Variants of a minibinder against a bacterial glutamine amidotransferase

The target is a bacterial glutamine amidotransferase.

Target sequence: MKPFLLLQHRYLDEASDDEYEAVLKYGPLSPNEVHRIRMEKQSLGDIDLNEYSGVIVGGGPANVSDPEEKKRPEQLRFEKELNQLYDRIFESDFPYLGMCYGLGSVTRYLNGEVSKERYGETAGAVTINLVPGVTDPVLAGIPSTFRALAGHKEACQALPEGAVLLAGSDACPVQMIRYKKNIYATQFHPEKSGEKGLKIYSNFREICLGV

Starting binder sequence: SWGMSPKDRYLMYREMAQDALDQLEASLDRDEAAIRELMRLVRQLIAQLKAGKAEHPEEPLLARITRADFRLMEQLVDAGDVAGLIAFFERILR

Here is the predicted structure of the unmutated complex.
């Protein structure tokens, strides 16, 4: 099968490695099925999406809503590179899963509002509520209410135009979205949220492989 | 299983503290408005660390932060003392 492209944005090596190990364990995916790129350390380079089954964007401490002059040079670079890749991902509806930072990244690409004004969540477990009556392959086997790990200063202030809301929490109305058919993003961390969060990874893998 | 593993909890707090240190270092010699906003963010971090220590006092990073240390951090934030906060976070991260 074609590998998954994993794009990471965590500056701390231990956190980056832990995220990578979670993707391997809970996909499940072997190391040769994941092309790992730490974008805080290296340029994305030329990407041919036809060589991949899907794209996964990890989380990290960067805030897309920070003013440009406060952003690290590597953040300015990887955000520009991600936006260029997003032109192709969004045009072709290429399978994509963004987590925490990835939701902010996607929302800004869609011209949605991300800010620290409202809906931040103190780090810890939060209750995620699926939108009543919503169905989606990514949610297969996911109960209508479950606990997940979240923690973020910035949040989507509203659902971006064209997106479908899949889940919220009491404090943060936009916890999970879909755009078109195959583009997903979460504010919470499915890789750190127990069996139900991890089911999202395996569901996404199945979507990418057409099973 | 439900809940965050000890490793995940440690990495969460460590990543939060490192991010604060990086922002403090980037903000040396910035204007008063930038420092005021940074102190607001650090105050939010202090509240998160306090809540975490109350729930998990054995966590290796939080165990390094005493009641006196929390008072010191609050004093440094109130004073806008960027250099003092840098020294503090360098200590607990090392």
């Amino acid at each position: 099968m074609k590998p998954f492209l994993l794009l990471q944005h965590r500056y701390l090596d231990e956190a980056s490695d832990d995220e990578y190990e979670a993707v391997l364990k809970y996909g499940p995916l072997s190391p040769n099925e994941v092309h790992r790129i730490r974008m805080e350390k290296q340029s994305l380079g030329d990407i041919d999406l036809n060589e991949y089954s899907g794209v996964i964007v990890g989380g990290g401490p960067a805030n897309v809503s920070d003013p440009e002059e406060k952003k690290r040079p590597e953040q300015l670079r990887f955000e520009k590179e991600l936006n260029q890749l997003y032109d192709r991902i969004f045009e072709s509806d290429f399978p994509y899963l963004g987590m925490c930072y990835g939701l902010g990244s996607v929302t800004r690409y869609l011209n949605g509002e991300v800010s620290k004004e409202r809906y931040g969540e103190t780090a810890g477990a939060v209750t995620i509520n699926l939108v009543p009556g919503v169905t989606d392959p990514v949610l297969a086997g996911i109960p209508s209410t479950f606990r997940a790990l979240a923690g973020h200063k910035e949040a989507c202030q509203a659902l971006p135009e064209g997106a479908v809301l899949l889940a919220g929490s009491d404090a943060c109305p936009v916890q999970m979205i879909r755009y078109k058919k195959n583009i997903y993003a979460t504010q919470f961390h499915p890789e750190k949220s127990g069996e139900k969060g991890l089911k999202i990874y395996s569901n996404f893998r199945e979507i990418c492989l057409g099973v | 299983s439900w809940g965050m593993s000890p490793k995940d909890r440690y990495l969460m707090y460590r990543e939060m503290a490192q991010d604060a240190l990086d922002q403090l270092e980037a903000s040396l010699d910035r204007d008063e408005a930038a420092i005021r906003e940074l102190m607001r963010l650090v105050r939010q971090l202090i509240a998160q660390l306090k809540a975490g220590k109350a729930e998990h006092p054995e966590e290796p990073l939080l165990a390094r932060i005493t009641r006196a240390d929390f008072r010191l951090m609050e004093q440094l934030v109130d004073a806008g003392d960027v250099a003092g906060l840098i020294a503090f976070f360098e200590r607990i991260l090392r």

Every structure and outcome described here is computed, and none comes from a binding experiment.

1. The first design introduces p.Leu41Asp into helix 2 of the starting binder, which is the initial reference. Leu41 has no lasting contact with the target. Predicted affinity increases greatly, and this design becomes the reference. Asp41 forms salt bridges with target Lys70 and Lys153, while binder Lys7 stops packing against target Asp18. A carboxylate probably suits this spot because it can pair with lysines to which leucine offers no complementary charge.

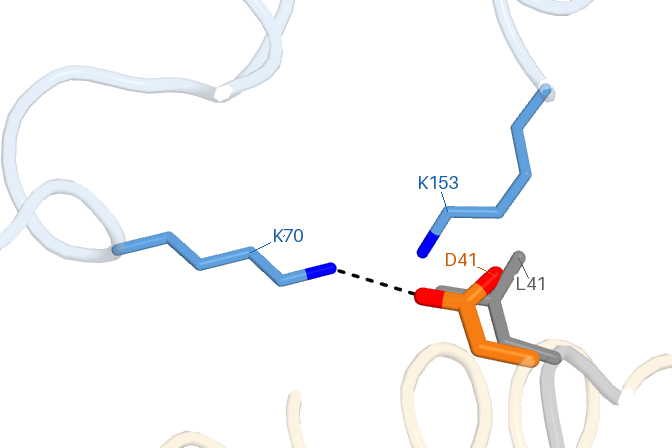
The p.Leu41Asp site with target Lys70 and Lys153, showing the old side chain in gray, the new one in orange and target residues in blue. Dashes in these pictures mark polar contacts in a single prediction; the text goes by what most predictions agree on, which may be fewer bonds.

2. In helix 1, p.Asp8Ser replaces an acid that lies close to another negative charge, target Asp18. The design scores above the reference and takes its place, keeping Asp41. Ser8 hydrogen-bonds to target Asp18, although binder Lys7 loses its salt bridge to that residue. The likely benefit is that a small, neutral hydroxyl turns a repulsion into a favorable polar contact.

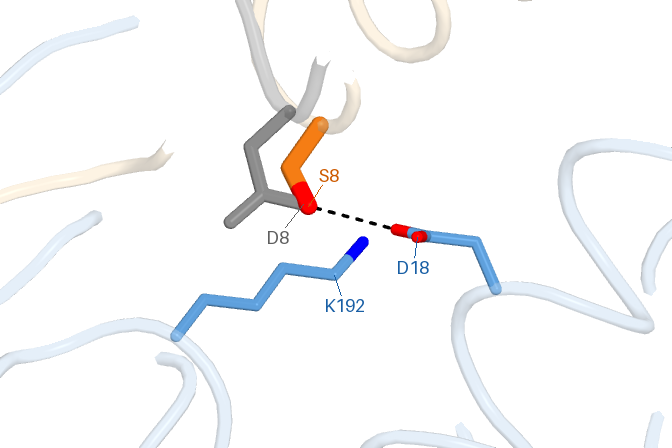
The mutation p.Asp8Ser, shown with target Asp18 and Lys192.

3. The mutation p.Gln44Glu puts a negative charge on a helix 2 residue that rests against target Lys153. Computed binding is essentially unchanged, so the reference stays. Glu44 only grazes the lysine, and binder Gln48 gains a hydrogen bond to the backbone of target Ala123. Placing an acid near a lysine evidently does not guarantee a salt bridge.

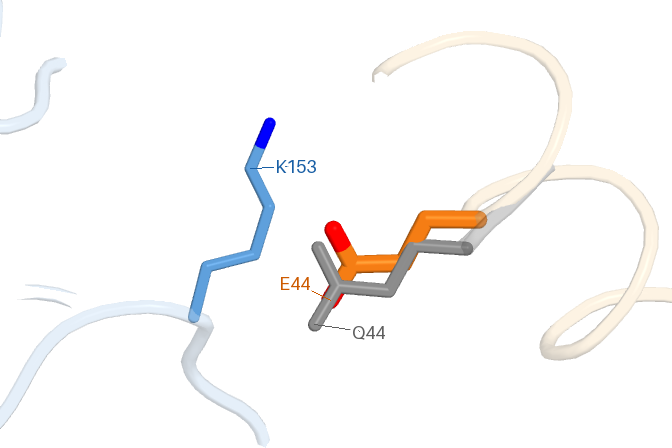
A close view of p.Gln44Glu and target Lys153.

4. Farther along helix 2, p.Ala51Arg lengthens a side chain that just brushes target Thr122. The design scores level with the reference and is not kept. Arg51 does pack against Thr122, but the added contact seems to be worth little, perhaps because ordering a long, flexible side chain has its own cost.

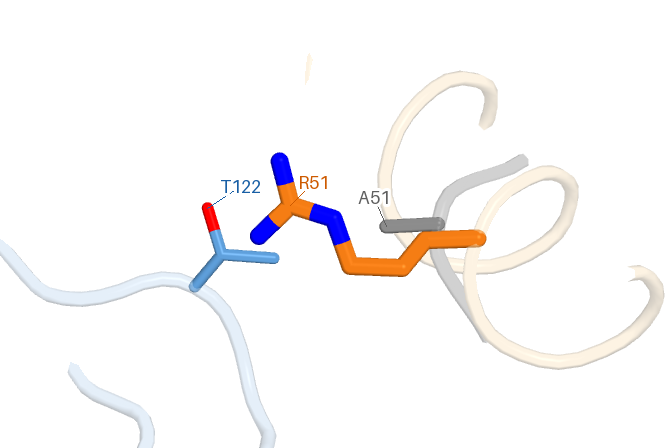
The site of p.Ala51Arg beside target Thr122.

5. In the binder's N-terminal loop, p.Gly3Asn adds a side chain where glycine lightly touches target Lys192 and Gly194. Predicted affinity holds steady, and Gly3 stays. Asn3 makes only a faint contact with target Gly194, so its amide appears to find no useful partner.

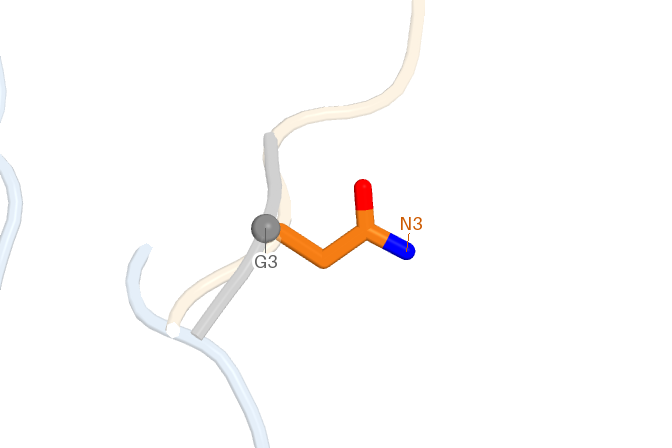
The mutation p.Gly3Asn, with no target residue near enough to draw.

6. With p.Glu15Trp, a large aromatic group replaces a helix 1 glutamate that packs against target Arg10 and Ala15 and forms a salt bridge with the arginine. By the model, this design is far less likely to bind, and it is set aside. The binder cannot be placed reliably on the target, so no contacts can be assigned to Trp15. Loss of the charge pair is a plausible cause, and the bulky ring may add crowding.

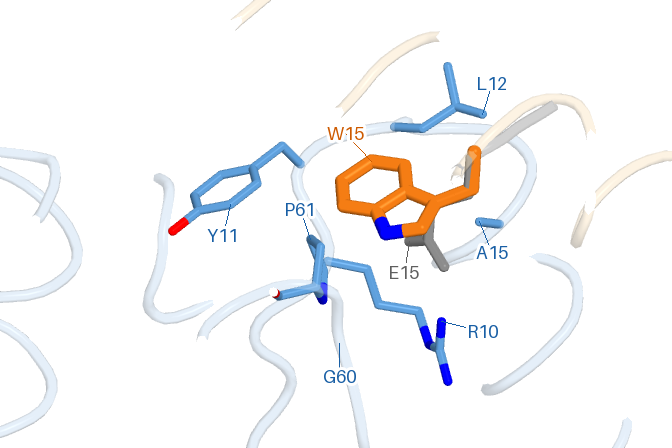
The p.Glu15Trp variant laid onto the reference pose, with target Arg10, Tyr11, Leu12, Ala15, Gly60 and Pro61.

7. The charge reversal p.Glu90Lys falls in helix 4, where Glu90 makes no persistent contact with the target. Computed binding stays about where it was, and the reference is retained. Lys90 does not engage the target either, which probably explains why the sign of the charge matters so little.

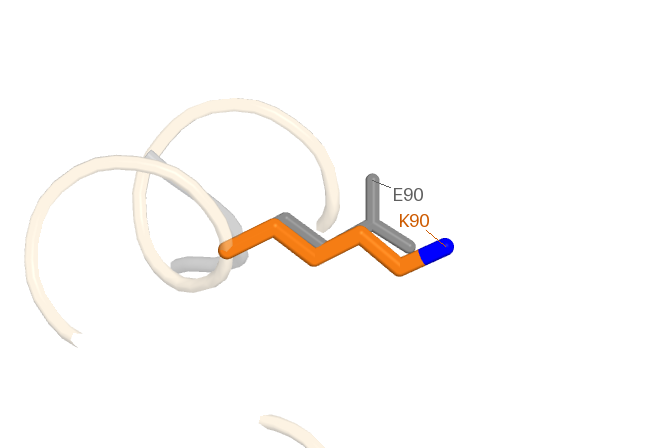
The site of p.Glu90Lys, with no target residue within drawing range.

8. Back in helix 2, p.Asp41Tyr exchanges the aspartate, which pairs with target Lys70 in the reference, for an aromatic residue. The design underperforms by a wide margin in silico, so Asp41 remains. Tyr41 lies against target Lys153 but forms no salt bridge. Binder Glu37 also loses its bridge to target Lys70, and binder Trp2 and Glu15 lose packing with target Ser193 and Ala15, respectively. Packing against a lysine apparently cannot replace a negative charge here.

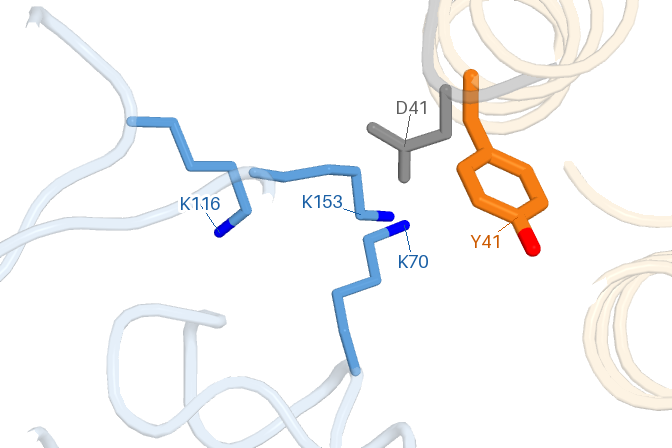
The mutation p.Asp41Tyr among target Lys70, Lys116 and Lys153.

9. The mutation p.Asp19Pro alters a helix 1 residue that packs against target Pro61 and forms a salt bridge with target Arg72. Predicted affinity decreases sharply, and the mutation is dropped. Pro19 scarcely reaches Pro61, binder Trp2 loses contact with target Ala125, and binder Arg14 loses its bridge to target Glu14. Proline lacks the backbone NH needed for helical hydrogen bonding, so it may distort the helix as well as removing a charge.

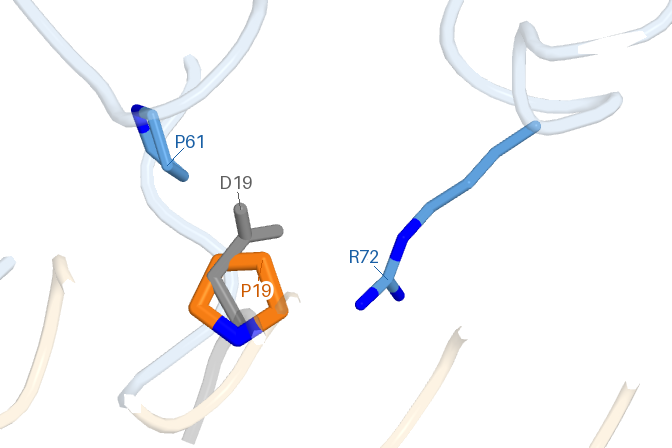
A close view of p.Asp19Pro with target Pro61 and Arg72.

10. At the same position, p.Asp19Glu extends the acid facing target Pro61 and Arg72 by a methylene group. The model finds this design about as likely to bind as the reference, which stands. Glu19 preserves both the packing and the salt bridge, which may explain the tolerance. Binder Glu15 loses packing with target Arg10 and Ala15, and binder Glu37 its bridge to target Lys70, at no evident cost.

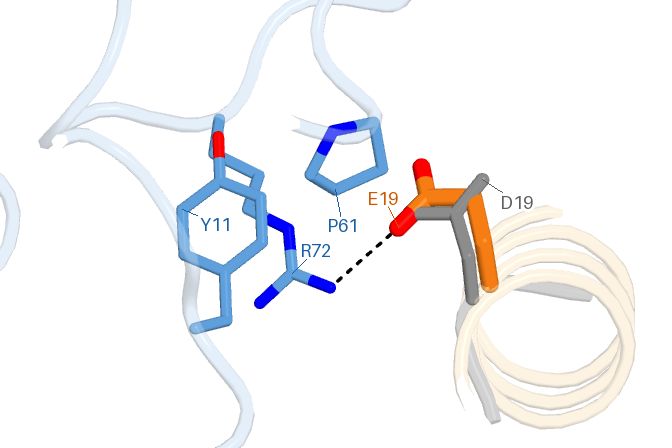
The site of p.Asp19Glu with target Tyr11, Pro61 and Arg72.

11. In helix 1, p.Leu11Met changes a branched hydrophobic residue that sits against target Glu14 and Asp18. Computed binding goes down, and Leu11 is kept. Met11 touches the same residues and also target Ala15, while binder Trp2 loses contact with target Ser193. These contacts do not clearly explain the decline, though the less flexible leucine may fit the target helix at a lower entropic cost.

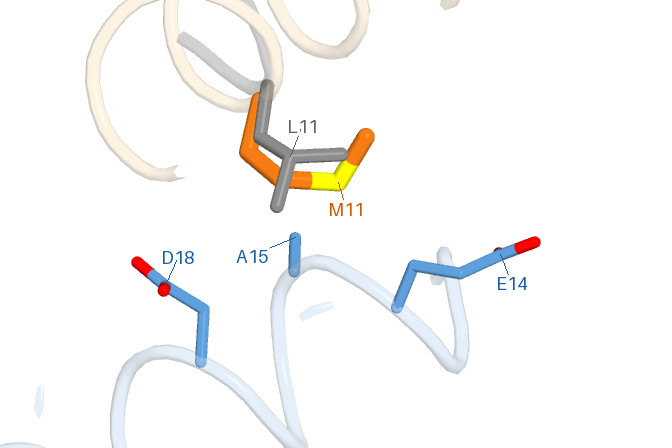
The mutation p.Leu11Met beside target Glu14, Ala15 and Asp18.

12. The mutation p.Glu15Asp shortens the helix 1 acid that pairs with target Arg10 and rests against both it and target Ala15. The design scores far below the reference and is discarded. As with tryptophan, the predicted placement is too uncertain for contacts to be read. Since aspartate keeps the charge, the position seems to need glutamate's reach as well.

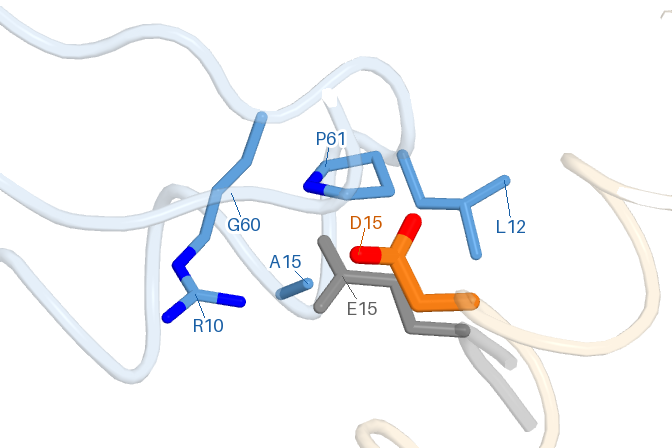
A close view of p.Glu15Asp with target Arg10, Leu12, Ala15, Gly60 and Pro61.

13. With p.Asp41Leu, the starting residue returns to helix 2 in place of the aspartate paired with target Lys70, now with Ser8 present. Predicted affinity decreases steeply, leaving the reference as it is. Leu41 only skims target Lys116 and Lys153. Binder Arg14 and Asp19 lose their respective bridges to target Glu14 and Arg72, and binder Glu15 no longer packs against target Ala15. Together with the tyrosine result, this suggests that the lysine patch favors a small acidic partner.

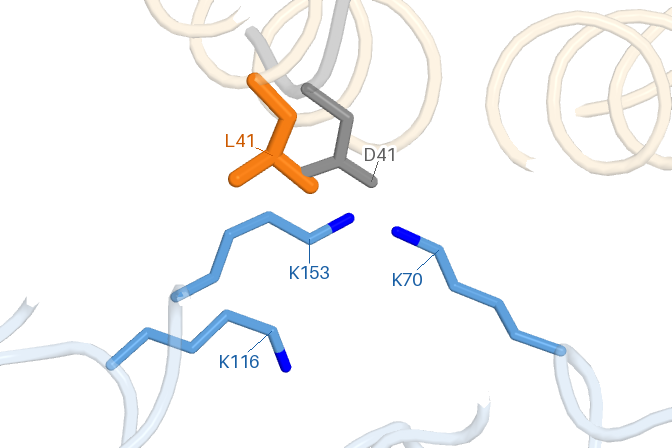
The site of p.Asp41Leu with target Lys70, Lys116 and Lys153.

14. The mutation p.Tyr13Ser trims a helix 1 residue that has no stable contact with the target. Computed binding goes down greatly, so Tyr13 stays. Ser13 has no target partner either, but packing is lost between binder Trp2 and target Ala125, and between binder Glu15 and target Arg10. The effect is presumably indirect: the ring may support the binder's own fold and so position the residues that meet the target.

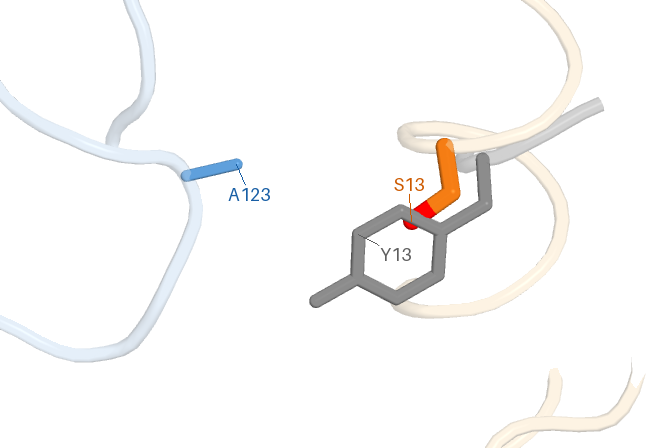
The mutation p.Tyr13Ser, shown with target Ala123.

15. Later in helix 1, p.Gln23His replaces a glutamine in glancing contact with target Lys70. The design performs much like the reference in silico and is not carried forward. His23 packs against the lysine, but a largely neutral ring probably offers that charged side chain little more than the amide does.

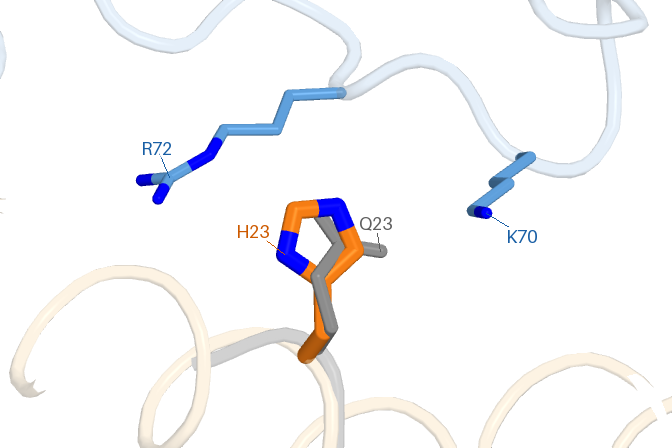
A close view of p.Gln23His with target Lys70 and Arg72.

16. With p.Asp19Phe, an aromatic ring replaces the helix 1 acid that contacts target Pro61 and pairs with target Arg72. Predicted affinity is about the same, and the reference keeps Asp19. Phe19 packs against target Tyr11 and Pro61, binder Glu15 gains contact with that proline, and binder Asp41 gains a bridge to target Lys153. These gains may offset the missing Arg72 pairing. Because the charge is dispensable, the earlier proline result more likely reflects backbone strain.

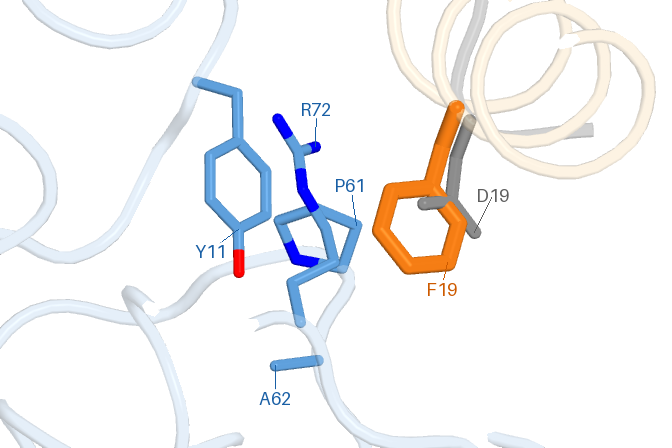
The mutation p.Asp19Phe among target Tyr11, Pro61, Ala62 and Arg72.

17. In helix 2, p.Gln48Ser shortens a side chain that lies against target Thr122. The design outperforms the reference in silico and replaces it. Ser48 packs against target Thr122 and Ala123 and hydrogen-bonds to the Ala123 backbone. Binder Asp41 gains a bridge to target Lys116 and packing with target Lys153, and binder Gln44 gains a hydrogen bond to the backbone of target His152. In exchange, binder Arg14, Asp19 and Glu37 lose their bridges to target Glu14, Arg72 and Lys70, respectively. The smaller residue may let helix 2 settle more closely against the target's loops.

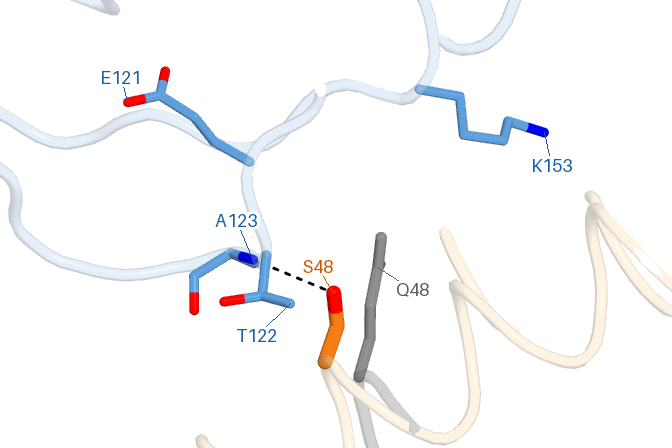
The site of p.Gln48Ser with target Glu121, Thr122, Ala123 and Lys153.

18. The mutation p.Met16Ile puts a beta-branched residue in helix 1, where methionine packs against target Ala123. Computed binding shows no real change, and Met16 is retained. Ile16 hardly reaches Ala123, while binder Gln23 gains a hydrogen bond to target Lys70 and binder Asp41 gains packing with target Lys116. The losses and gains may simply balance.

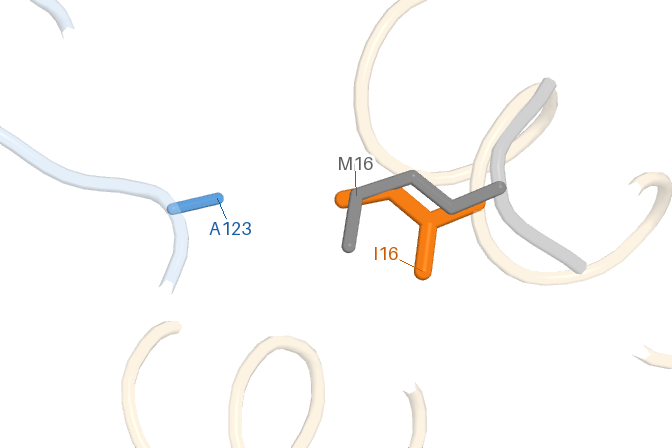
The mutation p.Met16Ile beside target Ala123.

The best overall is design 17, which carries p.Asp8Ser/p.Leu41Asp/p.Gln48Ser. By the model, it is far more likely to bind than the starting binder, and its interface is predicted with confidence.

Final binder sequence: SWGMSPKSRYLMYREMAQDALDQLEASLDRDEAAIRELMRDVRQLIASLKAGKAEHPEEPLLARITRADFRLMEQLVDAGDVAGLIAFFERILR

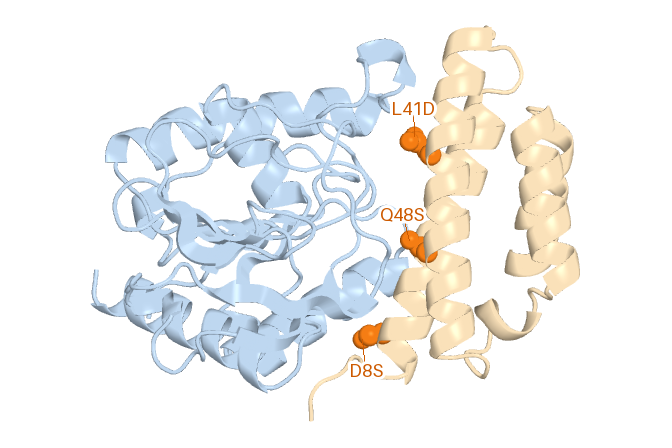
The whole final complex, with the target in pale blue, the binder in pale orange and the side chains that differ from the start as orange spheres.

For this target, the predictions favor well-placed acids opposite its basic residues. Binder position 41 is best served by aspartate, facing target Lys70, Lys116 and Lys153, and position 15 by glutamate, reaching target Arg10. Small hydrogen-bonding side chains are favored at binder position 8, beside target Asp18, and at position 48, against the backbone of target Ala123. Leucine is preferred to methionine at binder position 11, and Tyr13 is worth keeping, probably as internal support. Binder Trp2, Met4 and Met12 add hydrophobic packing around target Ala123, Ala125 and the strand from Arg147 to Leu149, although no design tests their importance.

The predictions argue against an acid next to target Asp18, leucine or tyrosine in the lysine patch, a shorter acid or a bulky ring at binder position 15, and proline at position 19, which otherwise accepts either an acid or phenylalanine. The mutations tried at binder positions 3, 16, 23, 44, 51 and 90 leave predicted affinity about the same, even where they add a contact.